# Fitting a helical minibinder to YheO

How can a small protein cover a greasy surface while satisfying the charges around it? That is the problem posed by this site on YheO, a predicted transcriptional regulator from Halanaerobiales, where hydrophobic side chains lie beside acidic ones.

The target sequence, possibly just one domain, is: MENRVLDKYKVLVEFLAEVLGENSEVVLHDVNDFENSIVAIENGHISGRKVGDSLTDLALNVLKDQEKLESDYLTNYTGKTFDGKELKSSTYFIKEDGEVLGMLCINIDVSDYIEARDLINSFIGNQKNIEEKEENQNFAENFTSSIEELIDSMIESSIGNSKIPPARMTAEEKKEITKKLDDRGVFLLKNSVSKVAKKLHTSDATIYRYLND

The 73-residue starting binder is: MTERQRERLRRIEEIIDGLEEDLANLLREAAERRRAGRITEEQEEAFAMLERLLEVLIRIYRREAERVRRAGQ

A model of the two together, with the target as the first chain:
């Protein structure tokens, strides 16, 4: 007889998981049984959880924050799995007579996005402040120009160390930068020869010649 | 699927193809340098980081392509 209000949300868990895909964990919690709160879950492999598992510390902290419970939902807050994977989490509060009976949670695994951002930043040698206001959808659009930006940033870093404008560099200075970029793998990336030639105010043929020396 | 969605999917698939080609080229160059004994520890680190970056980006864009296909159905 218990939790008939929550039973109708079990089908919604299945529906949302199908729409959102395998990288989104969808969980239905019964908040009146915190030790066995999970009554439905899809894509539980993301956190390693299953039906009958307890509320997480994150979910408990949300339940303890009275200001958050005044809302009908919270979106795009940071969570982590037990093994340290970073999640982008959202919670819809299921209420009856103003009392929270359950939580419908969506936990998106953003670890690939974080890793790509960190790898790109390590190549350019400087970190950007881009983590303060993340969009909650379509992370791939943030990377649409990332390879081109990566190549440009690696070139600009190498040029900046010389403090000589590329138009005034000697052939030996340009050759040295070209060799350093080759050591860092730049020329394995698509269209890199043309980008380096343009930035160094020289021709593709000259870059190929430098690489063959 | 709308024309906007078709254009977006085509752009994503082109990005994936380019990344896969870059990964194949990276692996070939690293193997050639290893066979020739001309690879430094610094170069090994750079190749490993680029390999991982390309693998992760391919996975991100493949996931996005699948989402666009689902939205067009």
């Amino acid at each position: 007889m218990e939790n008939r209000v929550l039973d109708k949300y079990k089908v919604l868990v299945e529906f949302l998981a199908e729409v959102l895909g395998e990288n989104s964990e969808v969980v239905l919690h019964d908040v009146n049984d915190f030790e066995n709160s999970i009554v439905a879950i899809e894509n539980g492999h993301i956190s390693g959880r299953k039906v009958g598992d307890s509320l997480t510390d994150l979910a408990l902290n949300v339940l303890k924050d009275q200001e958050k419970l005044e809302s009908d939902y919270l979106t795009n807050y940071t969570g982590k799995t037990f093994d340290g994977k970073e999640l982008k989490s959202s919670t819809y509060f299921i209420k009856e007579d103003g009392e929270v009976l359950g939580m419908l949670c969506i936990n998106i695994d953003v670890s690939d996005y974080i890793e790509a951002r960190d790898l790109i930043n390590s190549f350019i040698g400087n970190q950007k402040n881009i983590e303060e206001k993340e969009e909650n959808q379509n992370f791939a659009e943030n990377f649409t120009s990332s390879i081109e930006e990566l190549i440009d940033s690696m070139i600009e870093s190498s040029i900046g160390n010389s403090k000589i404008p590329p138009a005034r560099m000697t052939a030996e200075e340009k050759k040295e930068i070209t060799k350093k970029l080759d050591d860092r793998g730049v020329f394995l990336l698509k269209n890199s020869v043309s980008k380096v030639a343009k930035k160094l105010h020289t021709s593709d043929a000259t870059i190929y010649r430098y690489l063959n020396d | 699927m709308t024309e906007r969605q078709r254009e977006r999917l085509r752009r994503i698939e082109e990005i994936i193809d380019g990344l896969e080609e870059d990964l194949a080229n990276l692996l070939r160059e690293a193997a050639e340098r290893r066979r020739a004994g001309r690879i430094t520890e610094e170069q090994e680190e750079a190749f490993a980081m680029l390999e991982r970056l390309l693998e992760v980006l391919i996975r991100i864009y493949r996931r996005e392509a699948e989402r666009v296909r689902r939205a067009g159905q």

Every structure and binding outcome here is a computed prediction, with no affinity measurement behind it. Substitutions are always in the binder. Each variant is built on and compared with the reference, meaning the best design so far.

## The long face of helix 2

Does L50R+R59Y+I60E favour or disfavour predicted binding? On helix 2, L50 rests against the target's F123 and G185, R59 pairs with its D112, and I60 lies against its D112, Y113 and A140.

It strongly disfavours it, and no reliable complex emerges. Two hydrophobic contacts become charged, one of them an acid beside D112, and a salt-bridging arginine goes. Any of these could be responsible.

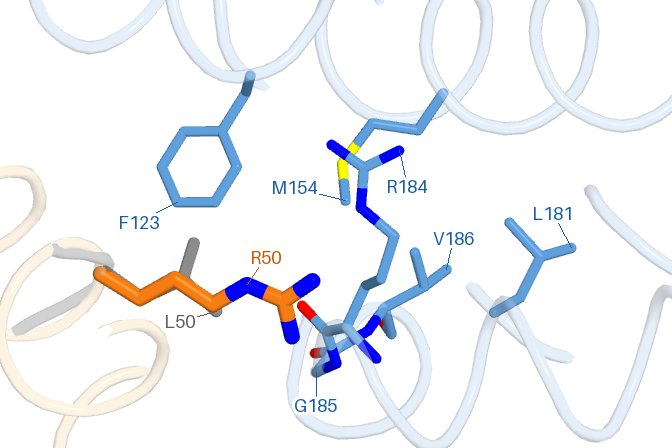
L50R, laid onto the earlier design's pose near the target's F123, M154 and G185, with the old side chain gray, the new one orange and target residues blue. Here and below, any dashes link polar atoms that lie close in one sampled model; a bond that most other predictions lack is treated as absent in the text.

Is L50F+R52N+L57V expected to weaken or strengthen the association? Besides L50, this changes R52, which lies along the target's L119 and forms a salt bridge with its E115, and L57, which touches its F143.

It weakens it greatly in the model, leaving the pose uncertain. Asparagine lacks arginine's charge and reach, valine is shorter than leucine, and phenylalanine needs more room, but their effects cannot be separated here.

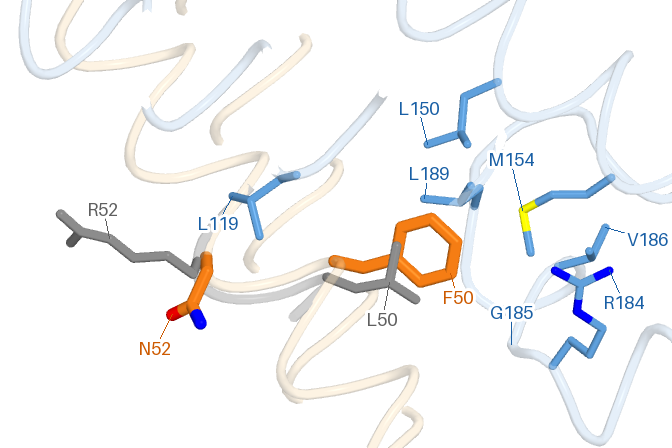
L50F and R52N beside the target's L119, L150, M154 and L189.

Should someone ordering I60H+Y61F expect better or worse binding than the reference gives? I60 sits by the target's Y113, while the neighbouring Y61 touches its F143 and hydrogen-bonds to the backbone of F143 and T144.

Far worse; the prediction finds no dependable placement. Histidine brings polarity to a packing position, and phenylalanine lacks tyrosine's hydrogen-bonding hydroxyl. Either might matter.

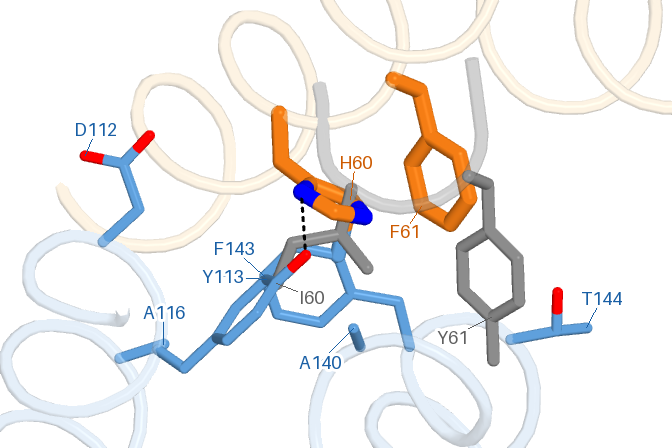
I60H and Y61F with the target's D112, Y113, F143 and T144.

How would E29N+V56I+R67D change the modelled interaction? E29, on helix 1, leans on the target's L188. On helix 2, V56 meets the target's D112 and E115, and R67 grazes its N138.

It would strengthen it, and this variant becomes the reference. N29 still touches L188 and adds a hydrogen bond to its backbone, I56 keeps valine's partners, and D67 makes no lasting contact. The new bond or isoleucine's extra carbon may explain the gain, which comes even though the binder's R8 loses a salt bridge to the target's E141 and I60 leaves A140.

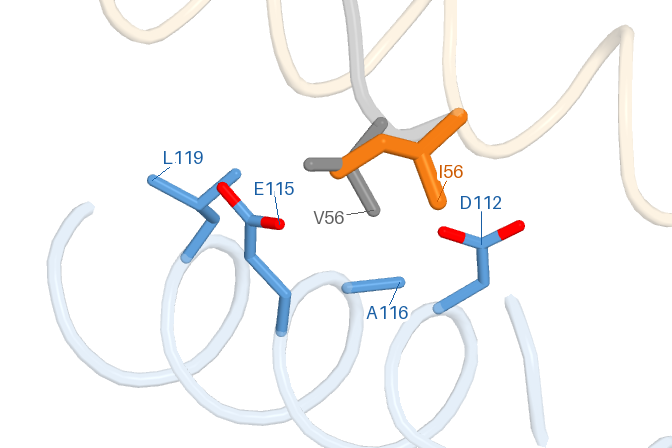
V56I beside the target's D112, E115, A116 and L119.

## Around the target's F123

Does the model favour or disfavour binding with M49F? M49, on helix 2, lies across the target's L119 and F123.

It disfavours it. F49 touches the same two residues, so the contacts do not explain the drop. Perhaps a rigid ring fits this spot less easily than a flexible chain.

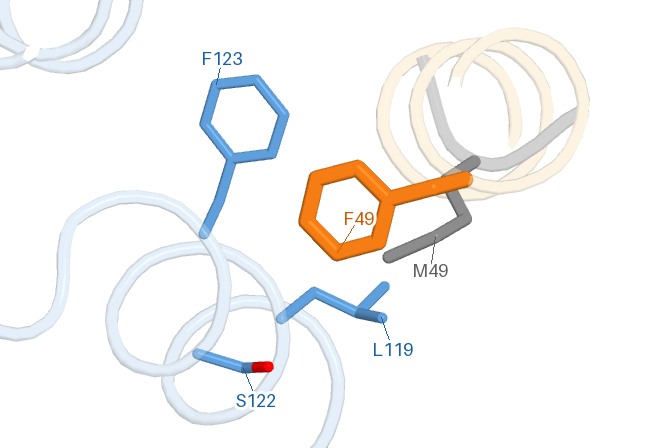
M49F next to the target's L119, S122 and F123.

Does L50P weaken or strengthen the predicted association? In the reference, L50 nestles among the target's F123, G185 and L189.

It weakens it severely, and the binder has no trustworthy pose. Proline cannot donate a backbone hydrogen bond, so it probably distorts helix 2 while also removing leucine's reach into the pocket.

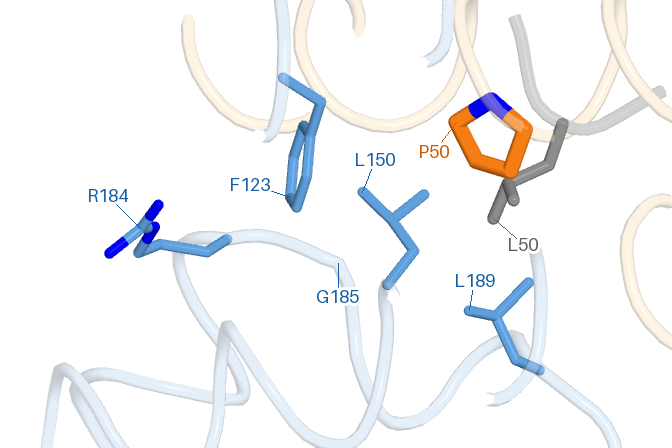
L50P with the target's F123, L150, G185 and L189.

Would an order for Q43K+L53I+I60Q be expected to yield a better or worse binder? On helix 2, Q43 hydrogen-bonds to the target's D182 and touches its D183, L53 fits among its A116, L119, I120 and F123, and I60 meets its D112 and Y113.

Much worse, with no convincing complex predicted. Isoleucine branches nearer the backbone than leucine and may fit poorly, while lysine changes the hydrogen bonding at 43. This is also another failure with a polar residue at 60, though never one tested alone.

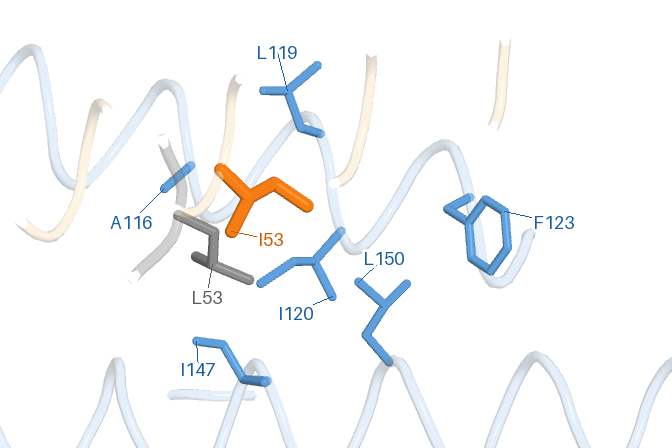
L53I among the target's A116, L119, I120 and F123.

What would I15L+R33L+L50M do to the computed interaction? On helix 1, I15 touches the target's S145, and R33 pairs with its D182 while resting on its L188. L50 occupies the pocket by F123.

It would weaken it sharply. L15 keeps S145, and M50 holds F123 and L189 while trading G185 for I147. L33 loses the salt bridge and only skims L188, and the binder's Q43 stops packing against D183. The lost charge pair is a plausible cause, although methionine may contribute.

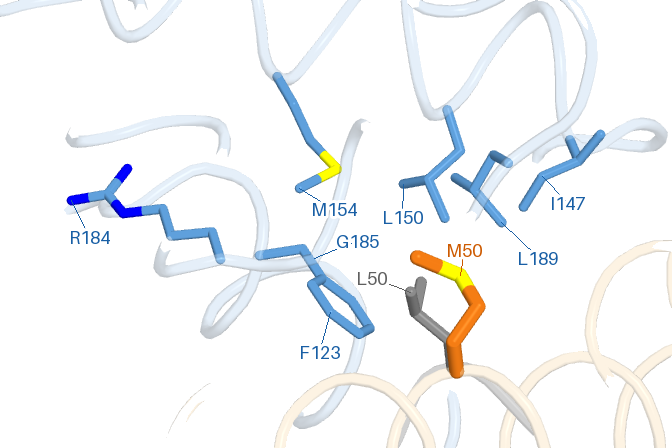
L50M near the target's F123, I147, M154 and L189.

## The rim and the L188 loop

Is binding predicted to be favoured or disfavoured by E41P+R59A? Both sites are on helix 2, where E41 has no lasting target contact and R59 forms a salt bridge with the target's D112.

Disfavoured. Neither new residue holds on to the target. Losing the charge pair probably costs something, but proline could also disturb the helix.

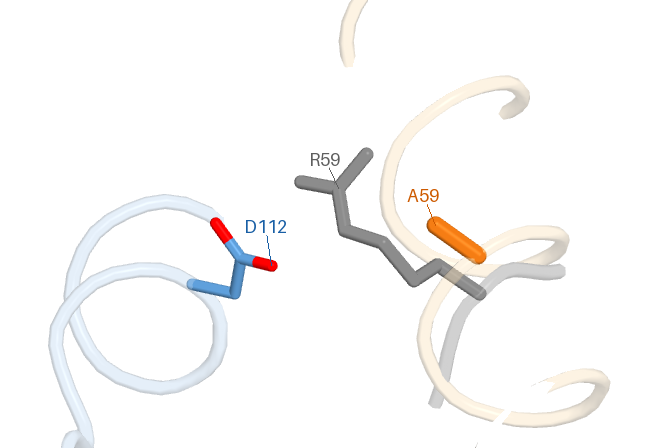
R59A opposite the target's D112.

Does N29E+Y61F weaken or strengthen the association in the model? N29 hydrogen-bonds to the backbone of the target's L188, while Y61 only brushes its F143 and T144 in this reference.

It weakens it greatly. F61 settles against F143, and E29 still touches L188 but loses the hydrogen bond. An amide can donate to a backbone carbonyl where a carboxylate cannot, which may favour asparagine. However, Y61F appears in an earlier failure too, so the missing hydroxyl remains a suspect.

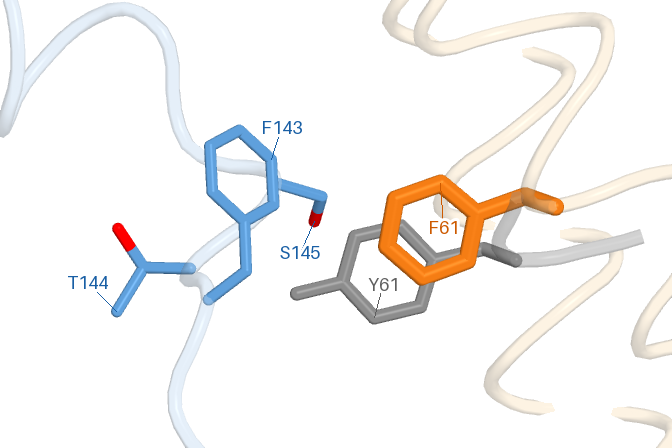
Y61F beside the target's F143, T144 and S145.

If you ordered N25V+L50F, should you expect better or worse binding? N25, on helix 1, makes glancing contact with the target's L188 and K190, and L50 sits against its F123, G185 and L189.

Better; predicted binding improves, and both substitutions enter the reference. V25 lies against K190, and F50 adds M154 to leucine's partners, although the binder's R33 and A46 stop packing on the target's L188 and R184, respectively. The ring may fill the pocket more fully, but valine could share the credit. The earlier failure containing L50F now points toward R52N or L57V, albeit in a different background.

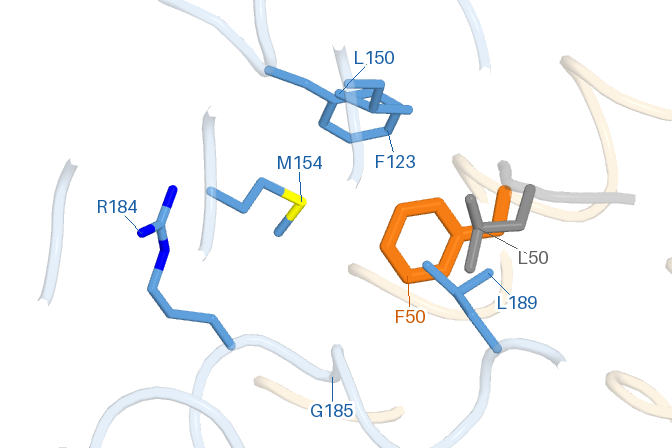
L50F among the target's F123, L150, M154 and L189.

How would M49K alter the predicted interaction? M49 still spans the target's L119 and F123.

It would strengthen it, so K49 is carried forward. Lysine touches the same pair and gains no salt bridge, leaving the contacts silent on the cause. Its flexible carbon chain may cover these residues as methionine does, while its positive tip suits the solvent and a generally acidic target.

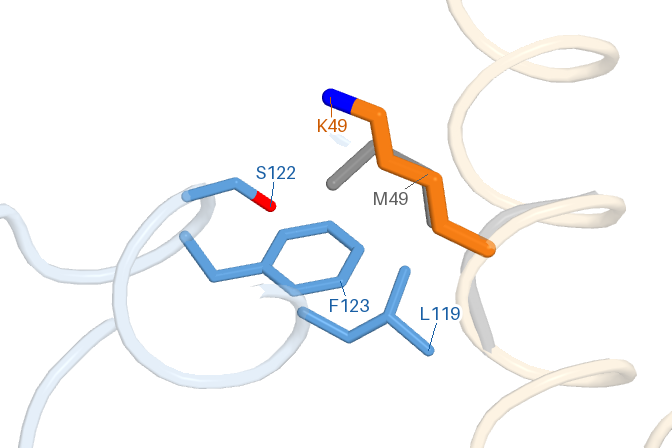
M49K beside the target's L119, S122 and F123.

## The flanks and the hydrophobic core

Does G18E favour or disfavour modelled binding? G18 lies on helix 1, with no persistent target contact.

Neither, it seems, and the reference stays. E18 also finds no partner, so any helix stabilisation from replacing glycine makes no evident difference.

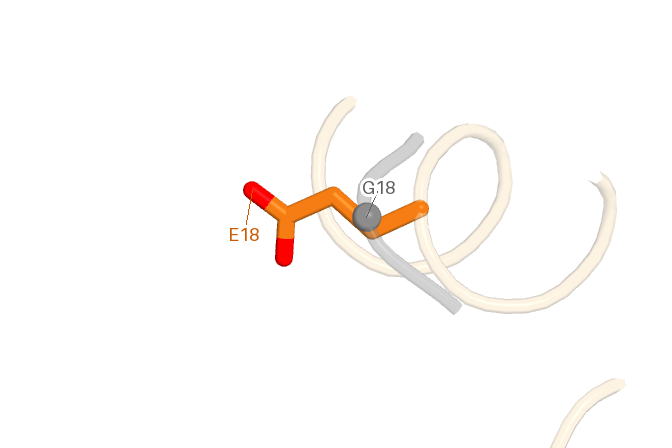
G18E, with no target residue close enough to be drawn.

Should D22L+E42D+L53Y weaken or strengthen the computed association? D22, on helix 1, grazes the target's I147 and K190. On helix 2, E42 touches its D183, and L53 fits among its A116, L119 and I120.

It weakens it drastically, and no credible pose remains. Tyrosine may be too large and polar for leucine's niche. Together with the isoleucine variant, this hints at a demanding fit at 53, though both carry other substitutions.

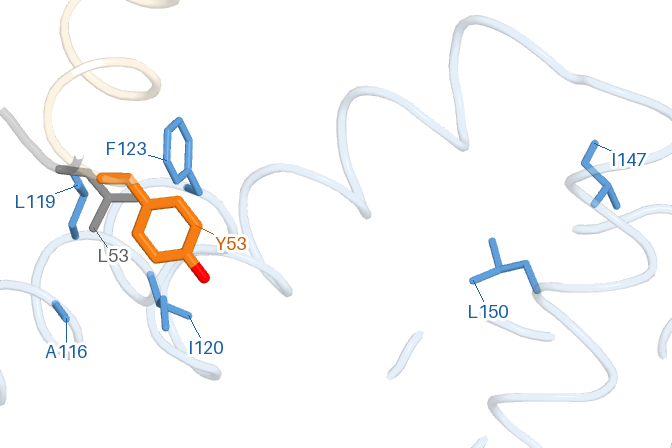
L53Y among the target's A116, L119, I120 and F123.

As a candidate to order, is G18E+E42Q predicted to bind better or worse than the reference? G18 is clear of the target, while E42 rests against its D183.

Neither; it is about the same and is not adopted. E18 remains unpartnered and Q42 keeps the D183 contact. Removing one of two neighbouring negative charges might seem helpful, but charge at 42 appears to matter little.

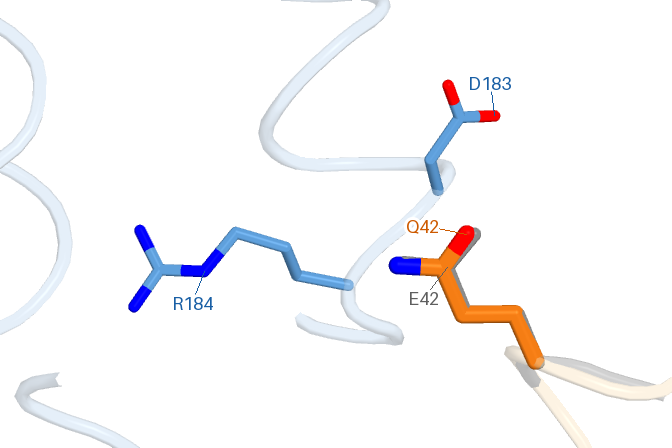
E42Q next to the target's D183 and R184.

How would the modelled interaction respond to K49E+L54V+Y61A? Along helix 2, K49 covers the target's L119 and F123, L54 meets its I147, and Y61 rests on its A140 while hydrogen-bonding to the backbone of A140 and T144.

It would weaken. E49 and V54 keep their partners, but A61 loses the hydrogen bonds and scarcely reaches A140. New contacts from the binder's R8 to the target's N138, and from L53 to its I147, do not compensate. The missing tyrosine and the charge reversal are both plausible causes.

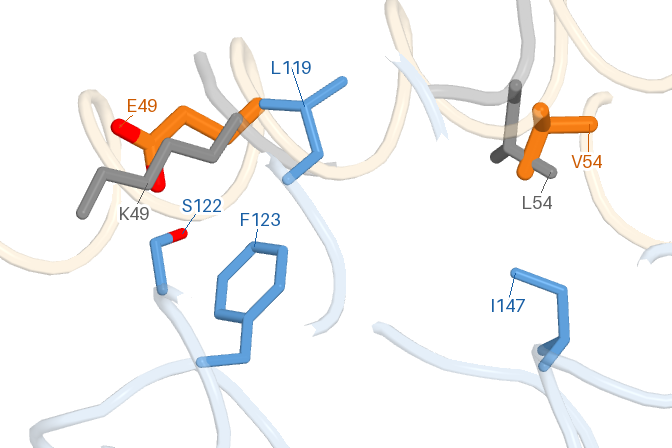
K49E and L54V with the target's L119, F123 and I147.

Is F50A+L54P+D67H predicted to favour or disfavour binding? On helix 2, F50 reaches the target's F123, L150, M154, G185 and L189, L54 lies against its I147, and D67 brushes its L20 and G21.

It heavily disfavours it. A50 only skims F123 and L188, P54 barely reaches I147, and H67 has no stable partner. Contacts also shift around the target's D183 and its L188 loop. An emptied pocket and a proline within the helix probably both undermine the core.

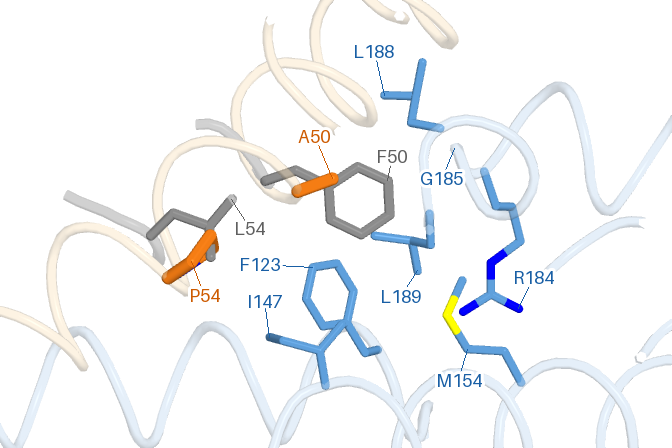
F50A and L54P near the target's F123, I147, M154 and L189.

## The whole interface

The best design carries N25V+E29N+M49K+L50F+V56I+R67D. It is predicted to bind far better than the start, with a confidently modelled interface.

Its sequence is: MTERQRERLRRIEEIIDGLEEDLAVLLRNAAERRRAGRITEEQEEAFAKFERLLEILIRIYRREAEDVRRAGQ

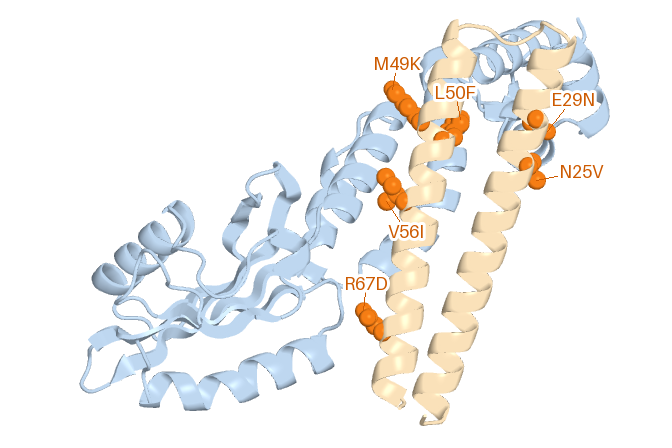
The final complex, with the target pale blue, the binder pale orange and side chains that differ from the start as orange spheres.

The predictions favour an unbroken helix 2 with a hydrophobic face. It presents phenylalanine at 50 to the target's pocket around F123, M154 and L189, leucines at 53, 54 and 57 to the patches around L119, I147 and F143, and isoleucines at 56 and 60 beside D112. At 49, lysine is preferred to methionine, and methionine to phenylalanine.

Around this core, the favoured design sets arginines at 33, 52, 59 and 63 against the target's D182, E115 and D112. Q43 hydrogen-bonds to D182, N29 and Y61 bond to the target's backbone, and the binder's E21 and V25 meet K190. Positions 18 and 42 tolerate the substitutions G18E and E42Q.

The predictions argue against proline in the binding helix, a small or charged residue at 50, reshaping L53, polar residues at 60, and removing the arginines or Y61. Only M49K, M49F, L50P and G18E are tested alone, so the other preferences remain inferences from contacts and combined substitutions.